# Fitting a minibinder to the helical face of MIX23

The site on protein MIX23 from Eucestoda posed a problem of mixed chemistry. Its helices placed leucines and isoleucines among acidic, basic and neutral polar side chains, so a partner had to cover greasy surface without stranding polar groups away from water. Each effect on binding described here, like each structure, was predicted by computation and not measured.

The target sequence was: MDSDIPCNDFLRFSKLLHTWRKSDDRINNELNAALPTASFAKSVDATKQCASFFAELSRLHKERFAAIKQCISSSSKRISDMKSQLETSPDSPDNEKIPVALRKEQLQLRQFQSELLDEEIIQNSALKVLYERCRDHYNNPAFDRFK

The 94-residue starting minibinder was: SDDDDEEEADEAMVDAVARWLLSRGSSPERLAAFAGEMFFPLLPYLQGDGAFTEADLRRALPPLLPALRRAGGDPEGQLAALRSFVRRVLLGRN

The two are predicted to dock like this:
């Protein structure tokens, strides 16, 4: 369903990722609605709800990391190919535009790498919120980093 | 010219990552361990032309722990040590 990741167009990728990241807030808002009621606090349902929200958040986070890593790998391959073409055919007329295209791709790679670093921060922040609300109901090894 | 103006954005990213690392714990040992836990898995994706290599990361991590210990538990000193480390990883400079 998300197989059409636009790794050759950072602006389109960034818009997709920005929308995708809003799902963390939606999940945490749904968690807030599910846990504060006394009726949920009195049942094993809180444990099941926390486990379900953790699974959903983890799936979304895994998919987003994979998409960013895919685009970094794709951009890195395009850079490597352009460098190889310059090295093996240095006098080709087709190579007149490669230095400009290479610099543009190197800038784009840096943009994807920046999104990977942001993603690490965003994912840990969302997971910390889940941990703080679920710590009395559900434990997972992923929470150990917050203890 | 215009690329030089992006230096402020790069330093803001360095600061954000360093502050996030600092928020993960107070002991120098935990902070240094977490810095490694964050960057070793990401390193294949952060490498590029002139970028920080695995060998560079392996050289940069051991000095981080003593620098954090010299801060004596002072968060500002620990932040400075983390910023220097993160700057090396992200920007390839001290």
């Amino acid at each position: 369903m998300d197989s059409d990741i636009p790794c050759n167009d950072f602006l389109r990728f960034s818009k997709l990722l920005h929308t995708w990241r809003k799902s963390d807030d939606r999940i945490n808002n749904e968690l807030n609605a599910a846990l504060p009621t006394a009726s949920f606090a009195k049942s094993v349902d809180a444990t099941k709800q926390c486990a379900s929200f953790f699974a959903e958040l983890s799936r979304l986070h895994k998919e987003r990391f994979a998409a960013i890593k895919q685009c970094i790998s794709s951009s890195s391959k395009r850079i490597s190919d352009m460098k190889s073409q310059l090295e093996t055919s240095p006098d080709s007329p087709d190579n007149e535009k490669i230095p400009v295209a290479l610099r543009k791709e190197q800038l784009q790679l840096r943009q994807f790498q920046s999104e990977l670093l942001d993603e690490e921060i965003i994912q840990n922040s969302a997971l910390k919120v889940l941990y703080e609300r679920c710590r009395d109901h559900y434990n997972n090894p992923a929470f150990d980093r917050f203890k | 010219s215009d690329d030089d103006d992006e230096e402020e954005a790069d330093e803001a990213m360095v600061d954000a990552v360093a502050r996030w690392l600092l928020s993960r714990g107070s002991s120098p040992e935990r902070l240094a361990a977490f810095a490694g836990e964050m960057f070793f898995p990401l390193l294949p994706y952060l490498q590029g032309d002139g970028a920080f290599t695995e060998a560079d990361l392996r050289r940069a991590l051991p000095p981080l722990l003593p620098a954090l210990r010299r801060a004596g538990g002072d968060p500002e000193g620990q932040l400075a040590a983390l910023r220097s480390f993160v700057r090396r990883v992200l920007l390839g400079r001290n």

Each trial made one or two swaps in the template, meaning the best design up to that point, and was judged against it. Swaps were always in the binder.

## Along binder helix 2

The first trial was Tyr45Ile. The tyrosine lay against target Lys69, Ile72 and Leu116 and made a backbone hydrogen bond to Gln113. Predicted affinity was far lower, and the variant could not be placed reliably on the target. A short, branched side chain probably could not span the surface that the ring had covered.

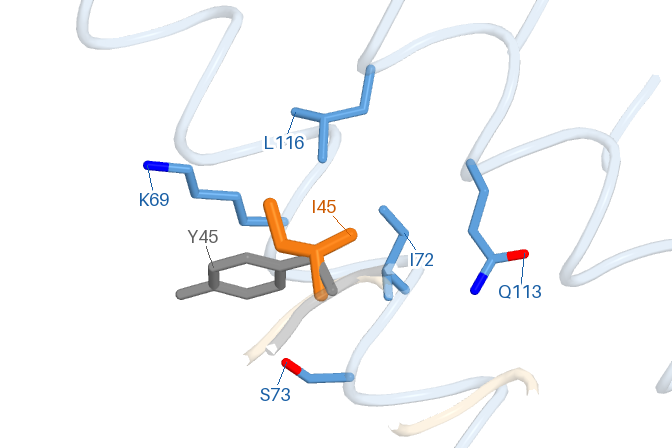
Tyr45Ile is overlaid on the earlier pose, with the old side chain in gray, the new one in orange, and target Lys69, Ile72, Ser73, Gln113 and Leu116 in blue. Dashes in these pictures mark polar contacts in a single prediction; the text follows the consensus of the predictions, so the two can differ.

Next door, Leu46Val shortened a residue that touched target Gln113 and Leu117 and hydrogen-bonded to Gln113 through its backbone. This variant was predicted to bind far worse. Its pose was uncertain, but valine's shorter reach and poorer fit to a helix were both plausible causes.

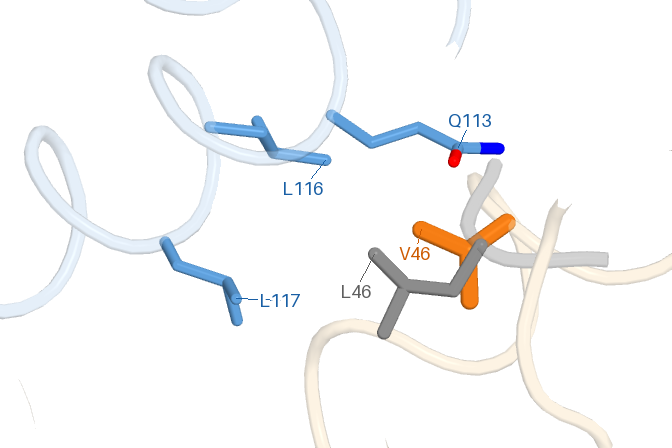
Leu46Val is shown beside target Gln113, Leu116 and Leu117.

Tyr45Gln put a flexible amide in place of the ring over target Lys69, Ile72 and Leu116. Predicted affinity was lower, again without a dependable pose. Since neither a greasy nor a polar substitute had matched tyrosine, the broad ring itself seemed to matter.

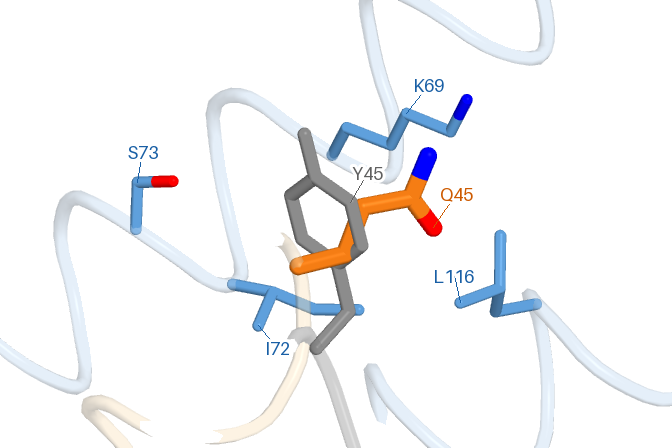
Tyr45Gln is overlaid on the earlier pose near target Lys69, Ile72, Ser73 and Leu116.

Arg30Trp replaced an arginine that only grazed target Arg145. The result was a far lower predicted affinity and no trustworthy binding geometry. So faint a contact did not explain the loss, and the starting design remained the template.

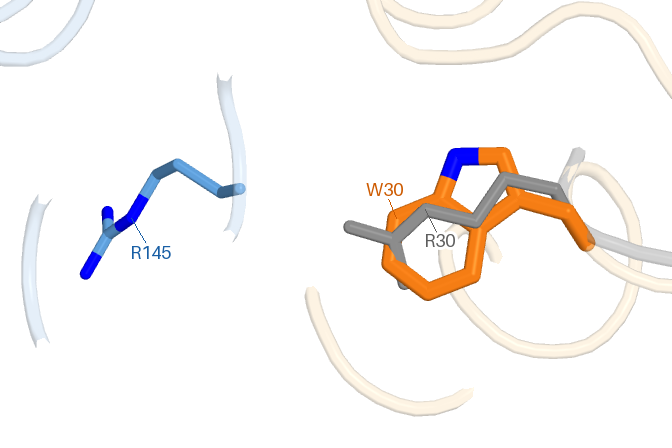
Arg30Trp is overlaid on the earlier pose beside target Arg145.

## Around target Glu120, Ile121 and Arg110

Trp20Tyr changed the ring on binder helix 1 that rested on target Glu120 and Ile121. Predicted affinity was far higher, and this became the template. Tyr20 kept both contacts, reached target Asn124 and hydrogen-bonded to Glu120, while binder Met13 settled onto target Ser114 and Leu117, and binder Val17 onto Leu117. The smaller ring may have let the helix seat more closely while offering the carboxylate a hydroxyl.

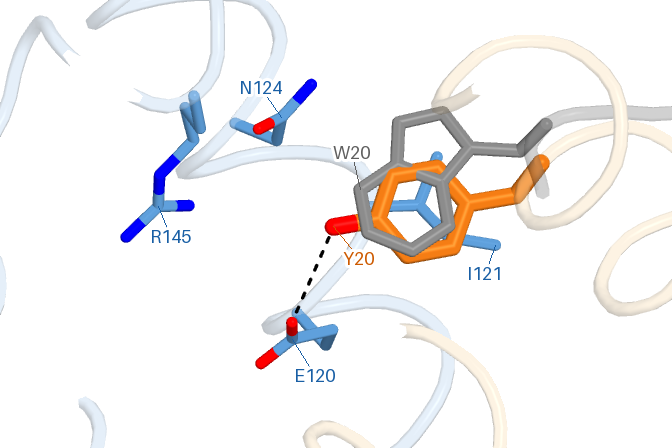
Trp20Tyr is shown with target Glu120, Ile121, Asn124 and Arg145.

On binder helix 4, Leu91Tyr altered a residue with no persistent contact with the target. Predicted affinity was about the same, so the swap was not kept. The tyrosine reached target Arg110, but leaning on that flexible side chain apparently added little.

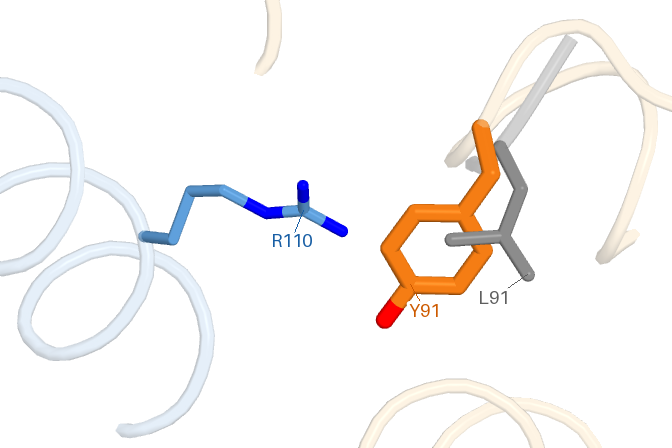
Leu91Tyr is shown beside target Arg110.

Tyr20Asp/Met38Phe exchanged both the ring touching target Glu120, Ile121 and Asn124 and a helix 2 methionine lying on Glu120. The pair was predicted to bind about as well as the template, which stayed. Asp20 touched only Ile121, whereas Phe38 covered target Leu117, Glu120 and Ile121, and binder Arg24 formed a salt bridge with Glu120. These gains may have offset the missing tyrosine, though neither swap was tested alone.

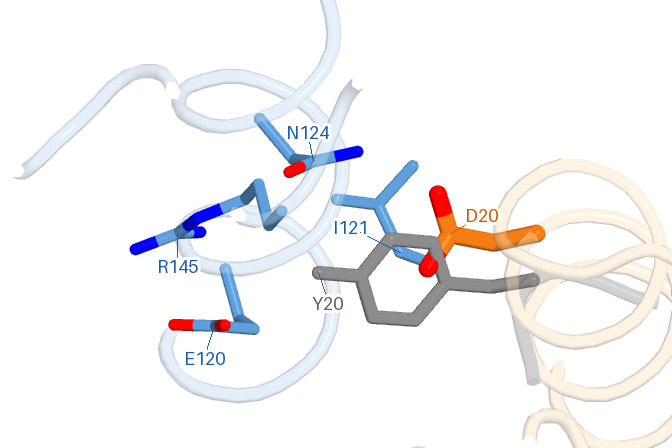
Tyr20Asp is shown with target Glu120, Ile121, Asn124 and Arg145.

Tyr20Ser removed the same ring, with its hydrogen bond to target Glu120, as a single swap. Predicted affinity came out far lower. Serine retained only the contact with target Ile121, binder Met13 left Leu117, and binder Leu46 lost its backbone bond to Gln113. Helix 2 picked up some packing, but seemingly too little to replace the ring.

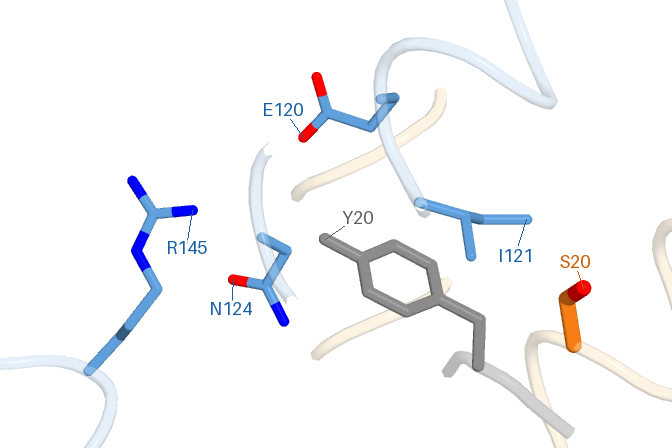
Tyr20Ser is shown with target Glu120, Ile121, Asn124 and Arg145.

## Along binder helix 1

Arg24Tyr replaced an arginine that hydrogen-bonded to target Asn124 and sat against the like charge of Arg145. Predicted affinity was essentially unchanged, and the template kept its arginine. Tyr24 lay against Arg145 and hydrogen-bonded to it, while binder Arg30 bonded to the target backbone at Arg145 and Lys147. Relief of repulsion perhaps just balanced the loss of the arginine's own interactions.

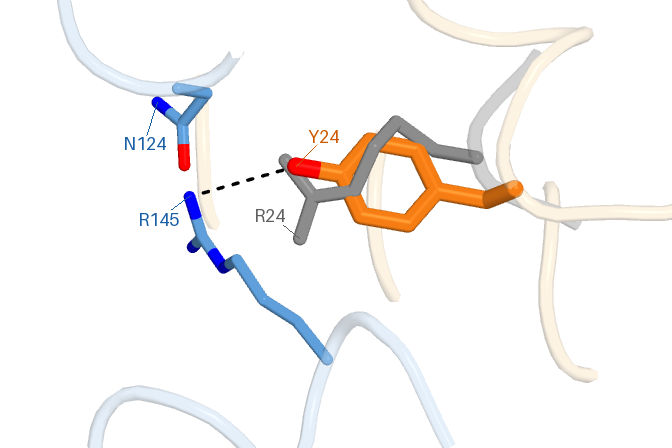
Arg24Tyr is shown beside target Asn124 and Arg145.

Met13Tyr put a ring where methionine touched target Ser114 and Leu117. The variant was predicted to bind worse. Tyrosine held both contacts, but binder Val17 came away from Leu117, suggesting that the rigid ring propped up its neighbor where methionine could bend to fit.

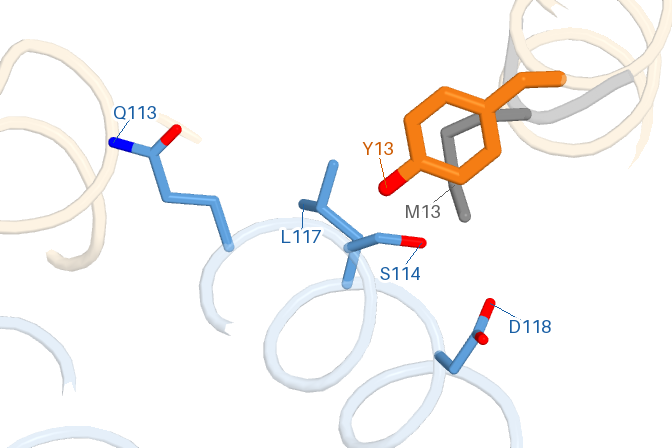
Met13Tyr is shown with target Gln113, Ser114, Leu117 and Asp118.

Val17Ala trimmed that neighboring valine, which rested on target Leu117. Predicted affinity was far lower. Alanine made no lasting contact, and binder Tyr20 lost its hydrogen bond to target Glu120. New contacts near the binder's amino terminus, with target Arg103 and Leu107, apparently could not make up for a gap over Leu117.

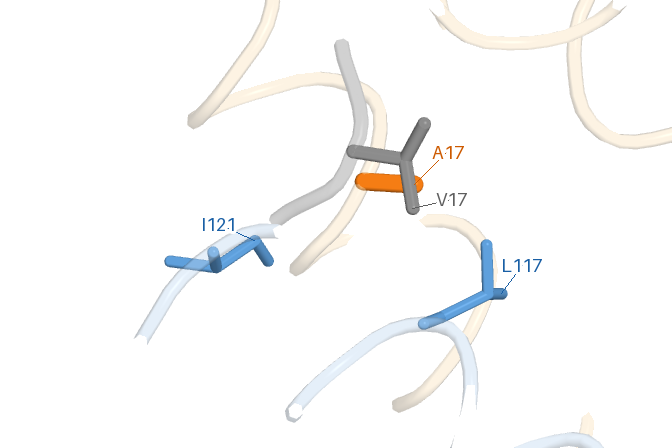
Val17Ala is shown beside target Leu117 and Ile121.

## Around target Asp118 and Arg145

Ala16Arg/Tyr20Ser changed an alanine that just brushed target Ile121, along with the tyrosine on Glu120, Ile121 and Asn124. Predicted affinity was higher, and both swaps entered the template. Arg16 formed a salt bridge with target Asp118, Ser20 touched Ile121, and binder Arg24 paired with Glu120. Because Tyr20Ser alone had been predicted to bind far worse on the same template, the rescue could be assigned to Arg16, most likely through its new charge pair.

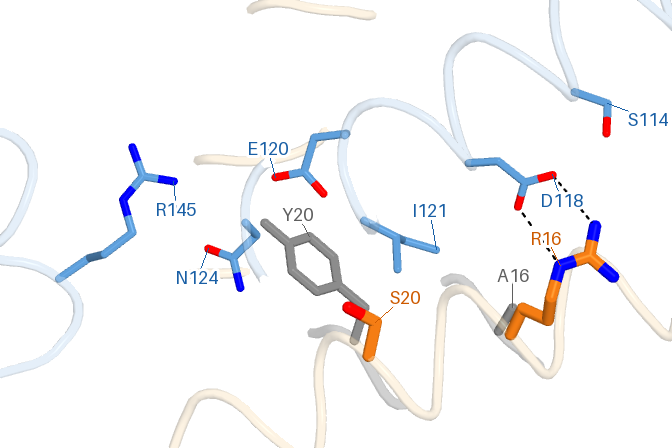
Ala16Arg/Tyr20Ser is shown with target Ser114, Asp118, Glu120, Ile121, Asn124 and Arg145.

Arg16Ile/Met38Tyr replaced the arginine paired with target Asp118 and the methionine against Glu120. This design was predicted to bind far worse, and no reliable complex emerged. Losing the salt bridge was a likely contributor, but its share could not be separated from that of the new tyrosine.

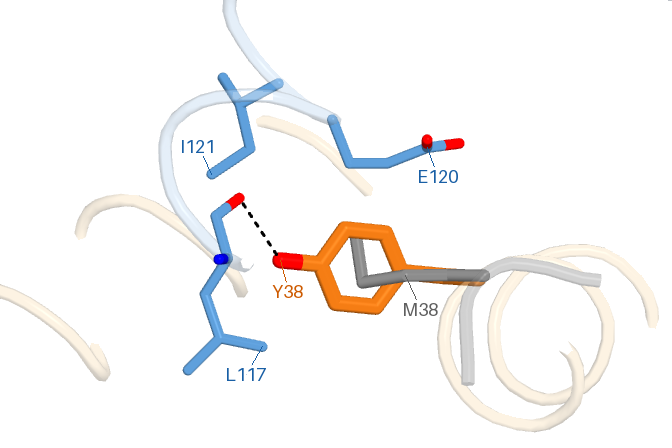
Met38Tyr is shown with target Leu117, Glu120 and Ile121.

In Arg30Phe, the outgoing arginine had only skimmed target Arg145 and Lys147. A far lower predicted affinity followed. Phe30 found no stable partner, and salt bridges vanished between binder Glu6 and target Arg110 and between binder Arg24 and target Glu120. Both aromatic swaps here had now fared badly, perhaps through a change in overall charge or seating, although the local contacts left the cause open.

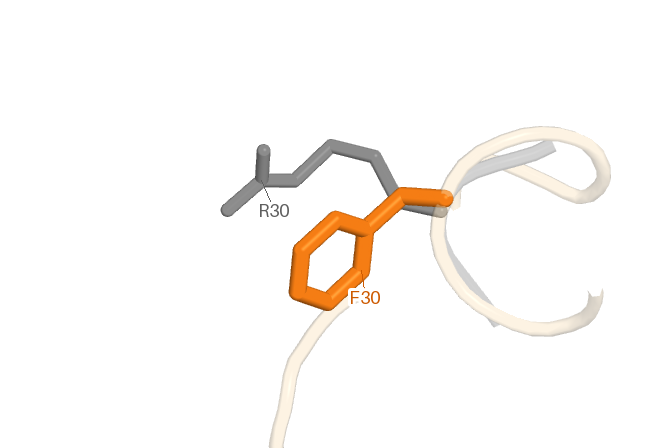
Arg30Phe is shown with the old binder overlaid on the new pose and no target residue near enough to draw.

Arg16Trp/Gln47Ser swapped the partner of target Asp118 and a loop glutamine in marginal contact with Gln113. Predicted affinity was far lower. Trp16 lay across target Asp118 and Ile121, while Ser47 made no consistent contact. Covering a carboxylate with a ring was probably a poor trade for pairing its charge, although the loop swap may also have contributed.

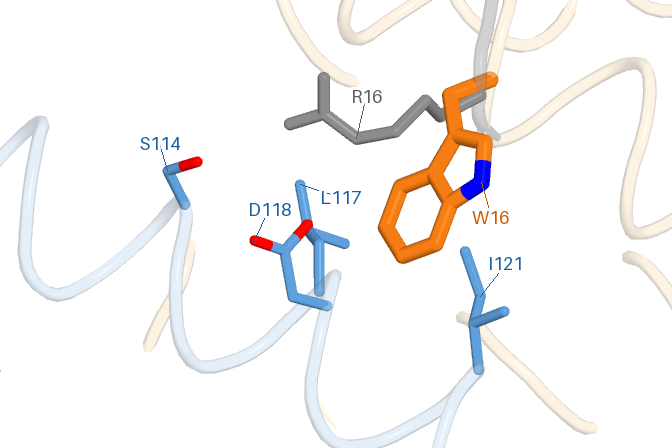
Arg16Trp is shown with target Ser114, Leu117, Asp118 and Ile121.

## Binder helix 2 and the adjoining loop

Gly48Thr added a side chain to a loop glycine that scarcely reached target Leu109 and Gln113. Predicted affinity stayed about level, and the swap was not carried forward. Threonine hydrogen-bonded to target Ser76 and Gln113, but binder Glu6 lost its salt bridge with Arg110. The new bonds may have done little more than replace bonds to water.

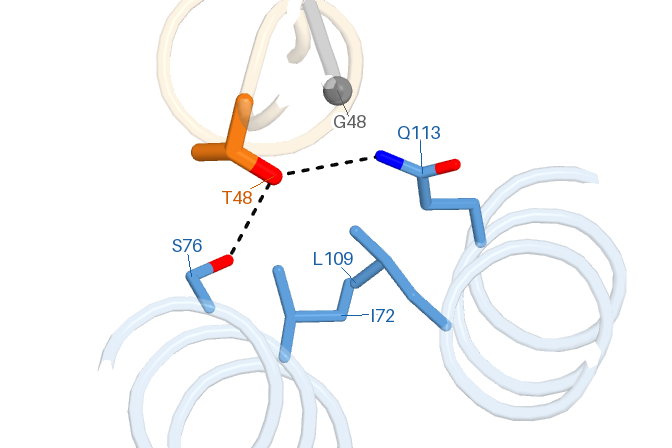
Gly48Thr is shown with target Ile72, Ser76, Leu109 and Gln113.

Gly48Pro replaced the same glycine at the fringe of target Leu109 and Gln113. The variant was predicted to bind better and became the template. Proline rested against target Ser76, even as binder Asp49 gave up its salt bridge to Lys83 and its hydrogen bond to Gln106. Since threonine had also reached Ser76, the advantage more plausibly came from stiffening the loop.

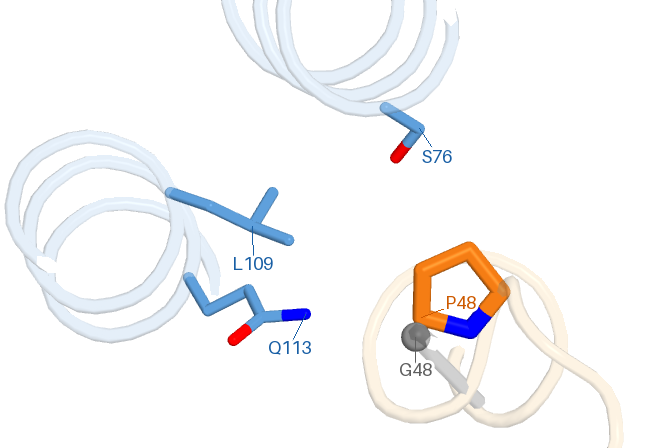
Gly48Pro is shown near target Ser76, Leu109 and Gln113, with the old binder overlaid on the new pose.

Phe34Ala/Leu42Tyr removed a ring lying on target Arg145 and enlarged a leucine touching Leu116 and Glu120. Predicted affinity was lower. Tyr42 kept the leucine's contacts and added target Phe65, but Ala34 no longer held Arg145, binder Arg30 lost its bond to that residue's backbone, and binder Pro48 left Ser76. Loosening around Arg145 may have outweighed the added packing, though neither swap was isolated.

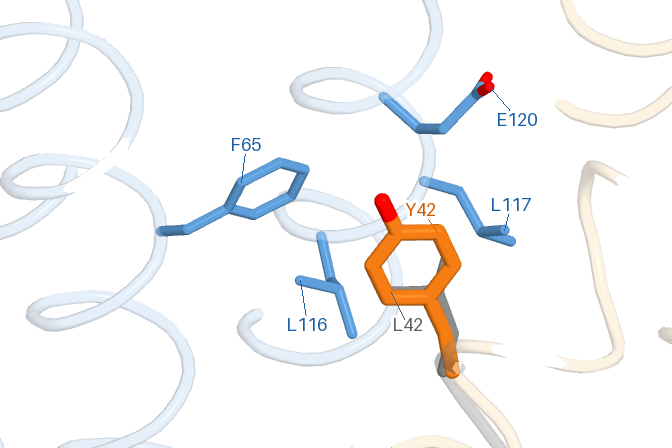
Leu42Tyr is shown with target Phe65, Leu116, Leu117 and Glu120.

## The interface as a whole

The best design overall came from the Gly48Pro trial. It differed from the start by Ala16Arg/Trp20Ser/Gly48Pro and was predicted to bind far better, with a confidently modelled interface.

Its sequence was: SDDDDEEEADEAMVDRVARSLLSRGSSPERLAAFAGEMFFPLLPYLQPDGAFTEADLRRALPPLLPALRRAGGDPEGQLAALRSFVRRVLLGRN

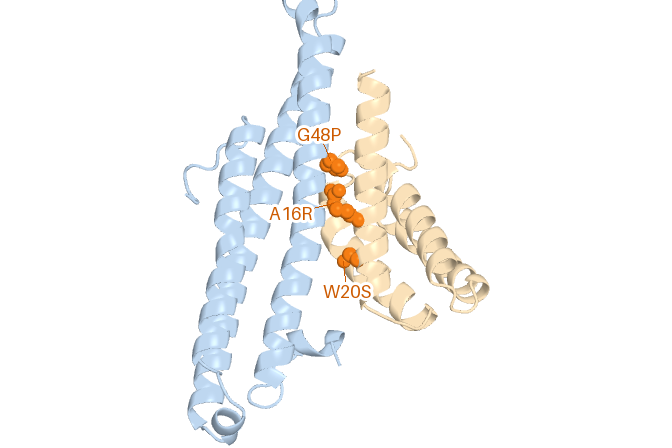
The whole final complex is shown with the target in pale blue, the binder in pale orange and the side chains that differ from the start as orange spheres.

The predictions favored a closely fitted nonpolar center. Binder Met13, Val17, Leu46 and Leu90 gathered around target Leu117, binder Leu42 and Tyr45 covered Leu116, and the Tyr45 ring extended to Lys69 and Ile72. Among the residues tried, the preferences were an aromatic ring at binder position 45, leucine at 46, valine at 17 and flexible methionine at 13.

Around that center, they favored complementary charges, with binder Arg16 facing target Asp118, binder Arg24 facing Glu120, and binder Glu6 and Asp10 facing Arg110. Proline suited the binder's loop at 48. At binder position 20, tyrosine was preferred to tryptophan, and small residues held up only alongside another swap, serine with Arg16 or aspartate with Phe38.

The predictions argued against shrinking binder positions 17, 45 or 46 and against placing rings at 13 or 30. Less directly, because the evidence came from paired swaps, they also argued against giving up the charge at 16, or removing the ring at 34 while enlarging 42.